The target is an iron chaperone from Faecalicoccus pleomorphus, or possibly one domain of it: MDSNKKKPNTIQEYIDSQEPIKREYLYQIKTILQEVLKDAQKRISWGMPTFCKDRNIIHFAATKTHIGLYPGPKAIEIFEKICF

The starting binder is a nanobody: EVQLVESGGGLVQPGGSLRLSCAASGRTFSISNMAWFRQAPGQEREFVAGINVPIGITLYADSVRGRFTNSRDNSKNTLYLQMNSLRAEDTAVYYCAAVLGSGLYIVIGPDGFDYWGQGTLVTVSS

Here is the predicted structure of the unmutated complex.
């Protein structure tokens, strides 16, 4: 019998794996991102909840004291090209 | 250095409303997060609502979501907490908190804040 817990495959599975006190805040961030990035693909990338629309990639994750938002490398590259 | 001054607390009946203000002064352009916490006698400080200041994203504790609204007036460097449908369990000293920095995060833990106001008392009683 496999005793190892599998990594979360969906944003909902990620949130459910977090400490209860953090779940309510993660749900709020998920809802905000769904409104800002309508029709974005939702997945887990590098262990983090991820929204991807066109070339814009945004991750979010909980830490001990805060909820972070992380733009991915491609979003950074796109902004650099636009600004030059 | 940041200084925070809360105001707007008072006595209100259940179902009533209050608006709290937190005026920030000093190095306010460097503030990354502001939040409201509350503390009832014998309890630890409880997160109420927090905002990432540059981007305006706000998070709420479930106990207040739908009843309390966090907002900020950038021209006055003031954070507001509109409290509606107040209940006896909302009775507490309400504290404003702030932290300097940059980045895209919302601080939810009290240990993540460096600056605190002195608090304003809200009493919900019939």
């Amino acid at each position: 019998m496999d005793s190892n817990k599998k990594k979360p495959n969906t944003i909902q599975e990620y949130i459910d794996s977090q400490e209860p006190i953090k779940r309510e805040y993660l749900y709020q961030i998920k809802t905000i991102l769904q409104e800002v990035l309508k029709d974005a693909q939702k997945r887990i990338s590098w262990g983090m909840p991820t929204f991807c629309k066109d070339r814009n990639i945004i991750h979010f994750a909980a830490t001990k004291t805060h909820i972070g938002l992380y733009p991915g490398p491609k979003a950074i590259e796109i902004f650099e090209k636009i600004c030059f | 250095e940041v200084q925070l001054v809360e105001s707007g607390g008072g006595l209100v009946q259940p179902g009533g409303s209050l608006r709290l203000s937190c005026a920030a002064s000093g190095r306010t352009f460097s503030i990354s997060n502001m939040a409201w916490f509350r503390q009832a006698p014998g309890q630890e400080r409880e997160f109420v609502a927090g905002i990432n200041v540059p981007i305006g994203i706000t998070l709420y504790a479930d106990s207040v979501r739908g009843r309390f609204t966090n907002s900020r007036d950038n021209s006055k460097n003031t954070l507001y907490l509109q409290m509606n449908s107040l209940r006896a369990e909302d009775t507490a000293v309400y504290y404003c908190a702030a932290v300097l920095g940059s980045g895209l995060y919302i601080v939810i833990g009290p240990d993540g804040f460096d600056y605190w106001g002195q608090g304003t008392l809200v009493t919900v009683s019939s």

Residues are numbered sequentially along each chain, not by an antibody scheme. The target's site includes a helix carrying Tyr25, Gln28, Ile29 and Ile32, another carrying Ile76 and Phe79, and a stretch from Thr65 to Pro71 that is mostly strand. The binder's CDR2 loop and framework rest on the first helix, while its CDR3 loop runs along the strand, joined by backbone hydrogen bonds. Nothing here is measured: the structures are computed, and each effect on binding is a judgment drawn from the modelled interface.

What happens when the starting binder takes the swaps I55V, L59I and L104G?

Result: The design is predicted to impair binding. In CDR2, Ile55 originally grazes target Leu69, and Leu59 lies against target Tyr25, Gln28 and Ile29. In CDR3, Leu104 covers target Leu69 and Pro71. Glycine removes that cover and may loosen the loop, but with no reliable pose the cause is uncertain.

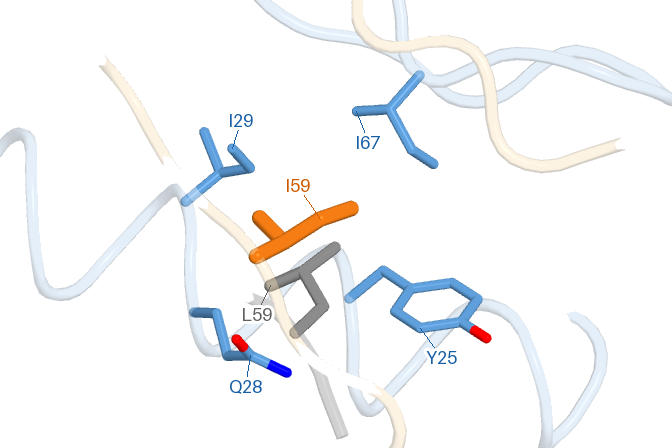
L59I near target Tyr25, Gln28 and Ile29, with the old side chain gray, the new one orange and target residues blue. These views use one predicted model apiece and draw its polar contacts as dashes; a bond that most other predictions lack is treated as absent in the text.

How does the starting binder fare with L59V, L104F, Y105F and I108T?

Result: These swaps are predicted to be harmful, and the model cannot place the binder with confidence. Before them, CDR3's Tyr105 rests on target His66 and Ile108 on target Tyr25. Shortening both Leu59 and Ile108 may leave that tyrosine poorly covered.

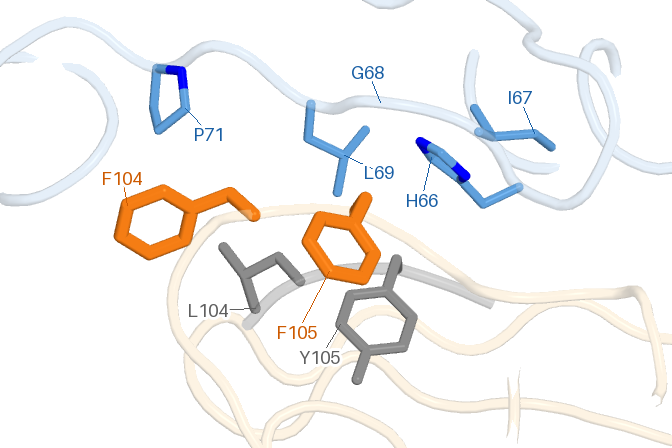
L104F and Y105F beside target His66, Leu69 and Pro71.

What about I55K, I57Y, L104S and Y105W?

Result: The combination is predicted to impair binding and yields no dependable pose. Ile57 in CDR2 starts out against target Ile32. Lysine and serine bring charge and polarity to positions near target Leu69, plausibly a poor match, while the larger rings at 57 and 105 may not fit.

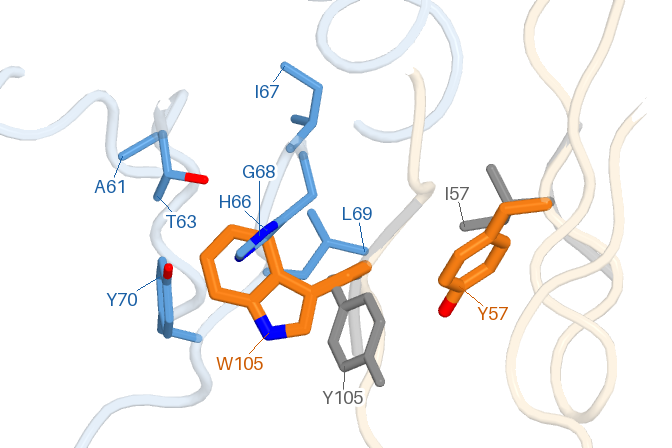
Y105W and I57Y, laid onto the earlier pose, near target His66, Ile67 and Leu69.

What do L104I, I106H, V107T and I108S do in CDR3?

Result: They are predicted to be very harmful. In the starting binder, residues 104, 106 and 108 form backbone hydrogen bonds with target Leu69, Ile67 and Thr65, respectively, and Val107 brushes target Thr65 and His66. No convincing pose remains, perhaps because the pairing needs nonpolar side chains around it.

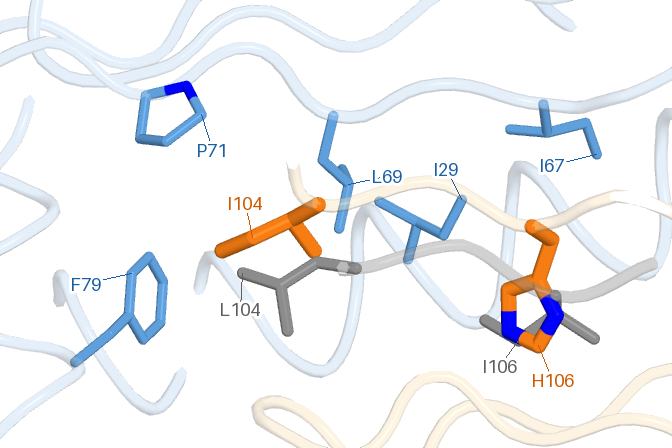
L104I and I106H with target Ile29, Ile67 and Leu69.

How do I55V, I57V, L59W and Y105Q affect the interface?

Result: Together they are predicted to impair binding, leaving the pose uncertain. The valines offer less nonpolar surface, tryptophan may crowd the helix where Leu59 sits, and glutamine removes the ring lying on target His66. Any of these could be responsible.

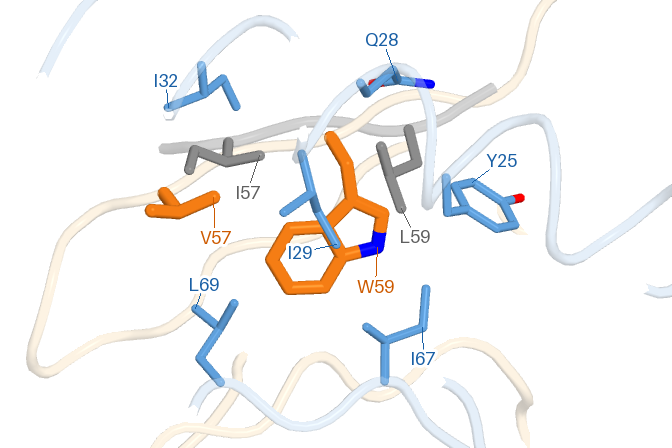
L59W and I57V near target Tyr25, Gln28, Ile29 and Ile32.

What follows from T58N, L59S and L104T?

Result: The set is predicted to be harmful, again without a trustworthy pose. Binder Thr58 only skims target Gln28 and Ile32, so replacing two well-packed leucines with small polar residues seems the likelier cause. The starting binder remains the best design so far.

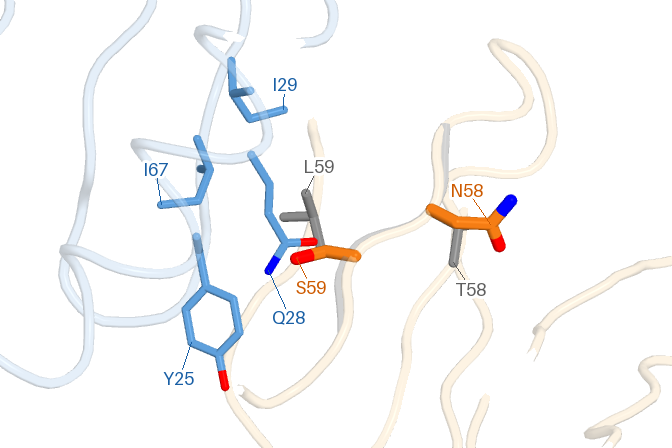
L59S and T58N, laid onto the earlier pose, near target Tyr25, Gln28 and Ile29.

What does I108F do on its own?

Result: This swap is predicted to improve binding. Isoleucine's side chain packs only against target Tyr25. Phenylalanine keeps that contact and the backbone bond to target Thr65, and also packs against the target from Lys64 through Ile67. Its ring appears to fill the space between helix and strand. This becomes the best design so far.

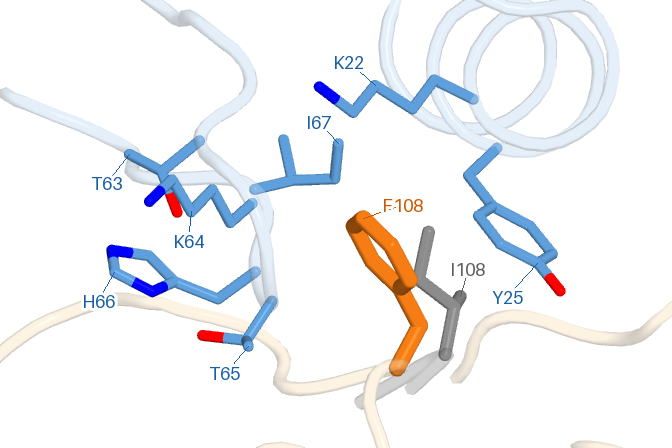
I108F among target Tyr25, Lys64, Thr65, His66 and Ile67.

With Phe108 in place, what comes of P54Q, I55V, G109I and G112L?

Result: They are predicted to impair binding severely. Position 54 loses its light touch on target Cys83, while Val55 settles on target Phe79, and Ile109 and Leu112 on target Thr65. However, the backbone bonds from binder residues 108 and 109 to that threonine both vanish, as does packing on target Glu24 and Lys64. The added bulk may push CDR3 out of line.

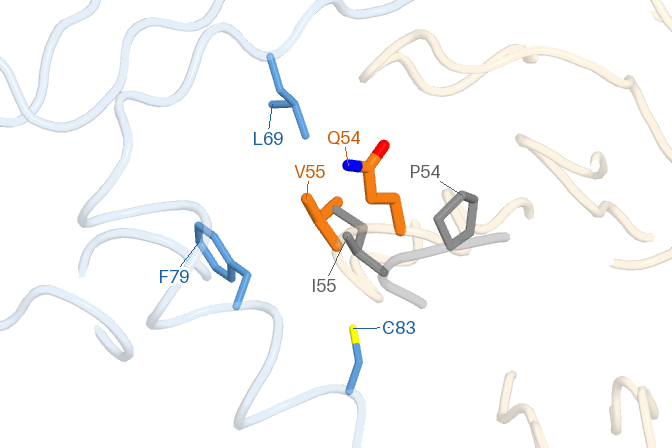
I55V and P54Q near target Leu69, Phe79 and Cys83.

What is the effect of N52L in CDR2?

Result: It is predicted to be harmless, with no clear gain. Asparagine has no lasting target contact, and leucine just reaches target Leu69, apparently too lightly to matter. The swap is not kept.

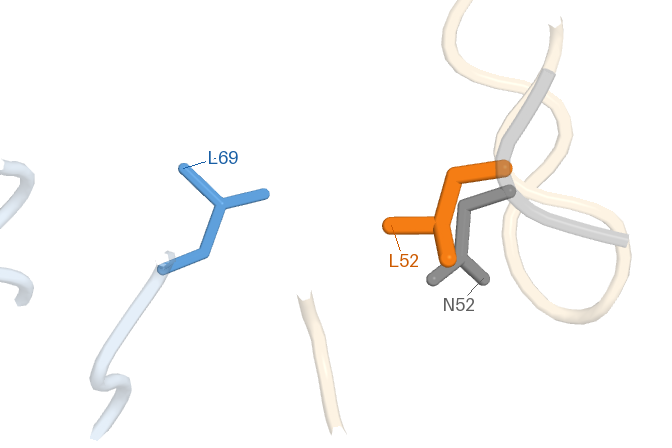
N52L beside target Leu69.

How does the best design so far respond to G56S, L104I, I106L and F108W?

Result: A large loss of binding is predicted, with no reliable pose. Gly56 makes no stable target contact, but the other swaps alter three residues that pair with the target's backbone. Tryptophan may overfill the space Phe108 occupies, or the reshaped side chains at 104 and 106 may disturb the pairing.

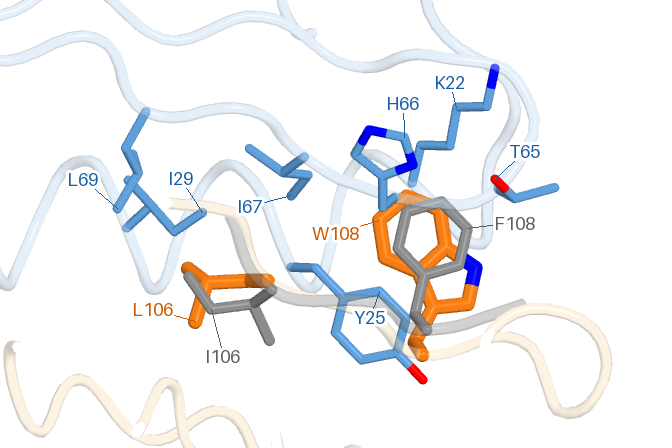
F108W and I106L near target Tyr25, Thr65, Ile67 and Leu69.

What happens with G112Y in CDR3?

Result: The swap is predicted to be harmful. Glycine has no regular target contact, whereas tyrosine packs against target His66, so the contacts do not explain the loss. The loop may need glycine's flexibility here.

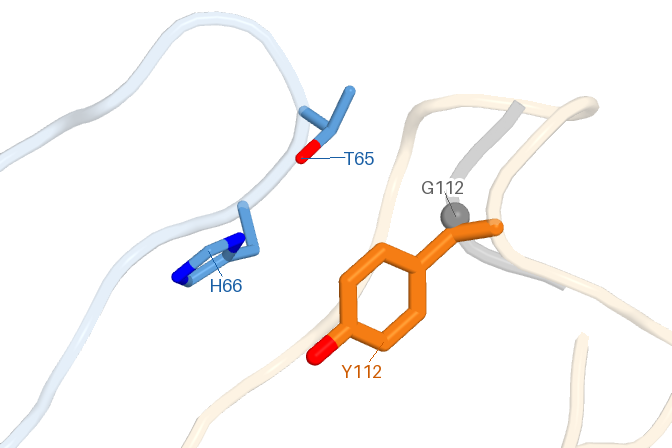
G112Y beside target Thr65 and His66.

What do S32N, I57L and T58Q bring?

Result: They are predicted to improve binding. Binder position 32, in CDR1, stays clear of the target, and position 58 still only skims it. In the best design so far, Ile57 grazes target Ile29, Ile32 and Leu69, whereas Leu57 packs properly on the two isoleucines. That closer nonpolar fit is a plausible but untested explanation. All three swaps are carried forward.

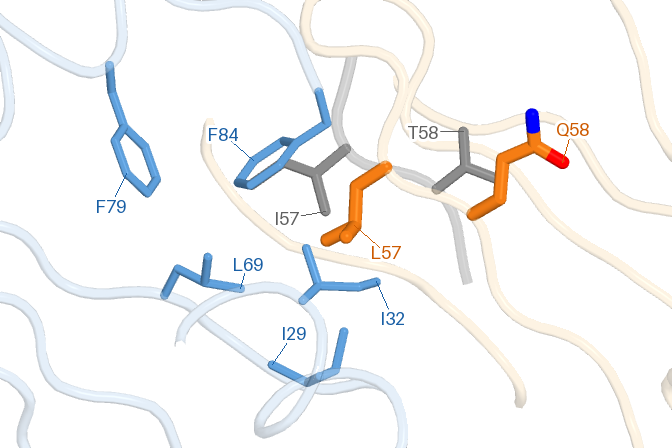
I57L and T58Q near target Ile29, Ile32 and Leu69.

What does G56A do next to Leu57?

Result: It is predicted to impair binding. Alanine adds only a faint contact with target Phe84 where glycine has none, which does not account for the outcome. CDR2 may need a backbone bend that glycine adopts more easily.

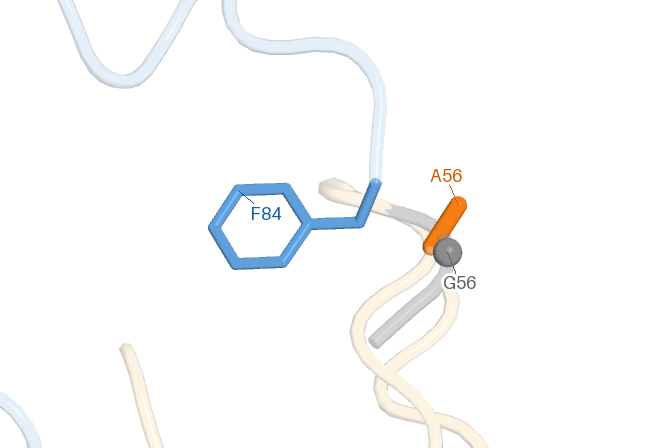
G56A beside target Phe84.

How do N52L, L104W, G109R and D111R work together?

Result: The group is predicted to be helpful. In the preceding best, Leu104 packs only on target Leu69. Trp104 keeps the backbone bond there and spreads over target Ile58, Leu69, Pro71, Ile76 and Phe79, a nonpolar patch suited to its broad rings. Binder Ile55 also gains packing on target Phe79, while Leu52 grazes target Leu69. Both arginines lie on target Thr65, though position 109 loses its backbone bond, Arg111 nears the like charge of target Lys64, and Phe108 leaves that lysine. Tryptophan is the likeliest contributor, but is never tried alone. All four swaps join the best design so far.

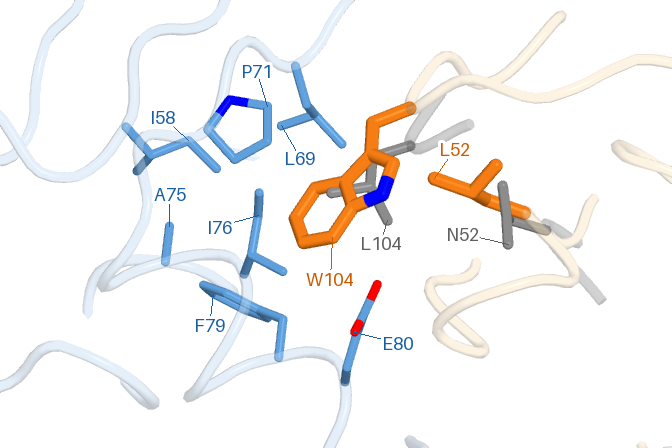
L104W and N52L near target Ile58, Leu69, Pro71, Ile76 and Phe79.

What changes with L52D, I55T, L57I and R109W?

Result: These swaps are predicted to be harmful. Thr55 stays on target Phe79 but loses Ile55's backbone bond to target Phe84, and position 57 trades target Ile29 for Phe79. Asp52 puts a charge by target Leu69. Trp109 adds packing on target Lys64, while Arg111 leaves target Thr65. A more polar CDR2 may suit this greasy surface less well.

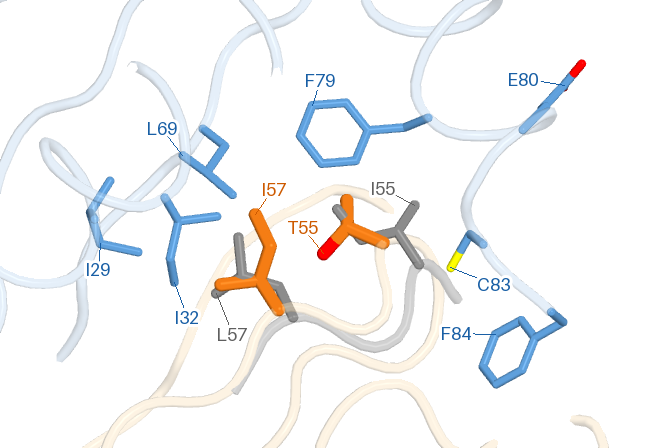
L57I and I55T near target Ile29, Ile32, Phe79 and Phe84.

What is the outcome of L52P, L59N and V107T?

Result: The design is predicted to impair binding greatly. Pro52 reaches target Phe84, and Thr107 stays on target His66. Asn59 hydrogen-bonds to target Tyr25 but gives up leucine's packing on target Gln28 and Ile29. Although Ile55 gains contacts, the framework lets go: binder Phe47, Tyr60 and Asp62 lose links to target Tyr25, Gln28 and Glu24, respectively. This suggests Leu59 helps seat the binder on the helix, though proline may also reshape CDR2.

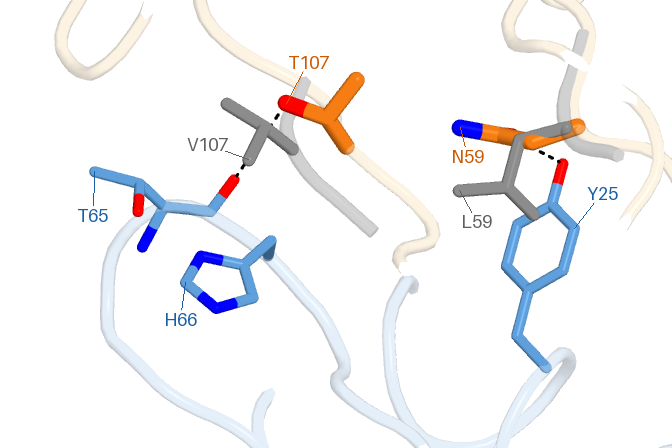
L59N and V107T with target Tyr25, Thr65 and His66, the old binder laid onto the new pose.

What do V53L, R109G and P110A do?

Result: They are predicted to be harmless but no real help, and are not kept. Binder positions 53 and 110 make no lasting target contact either way. Gly109 regains the backbone bond to target Thr65 and Phe108 returns to target Lys64, while Trp104 leaves target Ile58 and Arg111 leaves Thr65. These changes may cancel, and Arg109 appears dispensable.

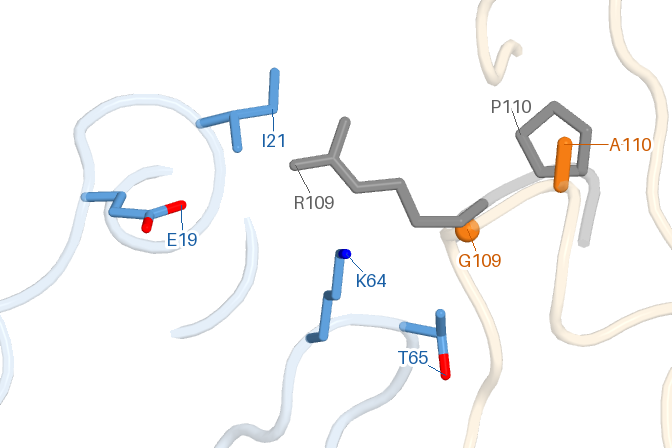
R109G and P110A near target Lys64 and Thr65.

The best design overall carries S32N, N52L, I57L, T58Q, L104W, I108F, G109R and D111R. It has a confidently modelled interface and is predicted to bind far better than the start: EVQLVESGGGLVQPGGSLRLSCAASGRTFSINNMAWFRQAPGQEREFVAGILVPIGLQLYADSVRGRFTNSRDNSKNTLYLQMNSLRAEDTAVYYCAAVLGSGWYIVFRPRGFDYWGQGTLVTVSS

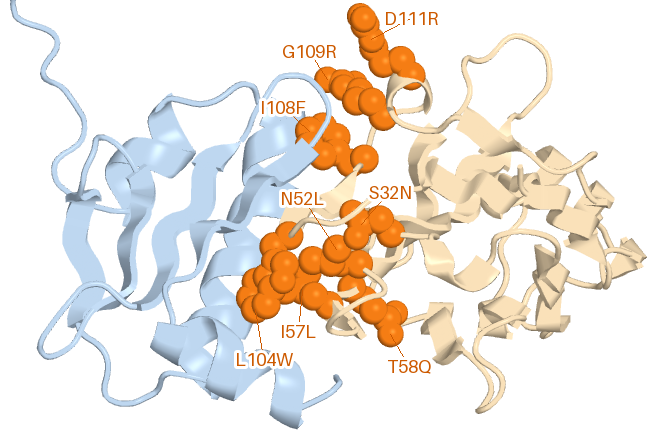
The final complex, with the target pale blue, the binder pale orange and side chains that differ from the start as orange spheres.

Against this target, the predictions favor a CDR3 that pairs its backbone with target Thr65, Ile67 and Leu69 through nonpolar residues at binder positions 108, 106 and 104. Phenylalanine at 108, between target Tyr25 and the strand, is the best-supported gain. Tryptophan at 104, reaching target Pro71, Ile76 and Phe79, is favored as part of a group, while Tyr105 and Val107 cover target His66.

In CDR2, the predictions favor leucines at 57 and 59 against target Tyr25, Gln28, Ile29 and Ile32, and isoleucine at 55 against target Phe79, with the framework holding target Glu24, Tyr25 and Gln28. They argue against small or polar replacements at 59, 104 and 108, although that evidence comes from combined swaps, and against replacing the binder's glycines at 56 and 112. An added contact is not enough to improve predicted binding, especially when the backbone pairing or the hold on the helix is lost.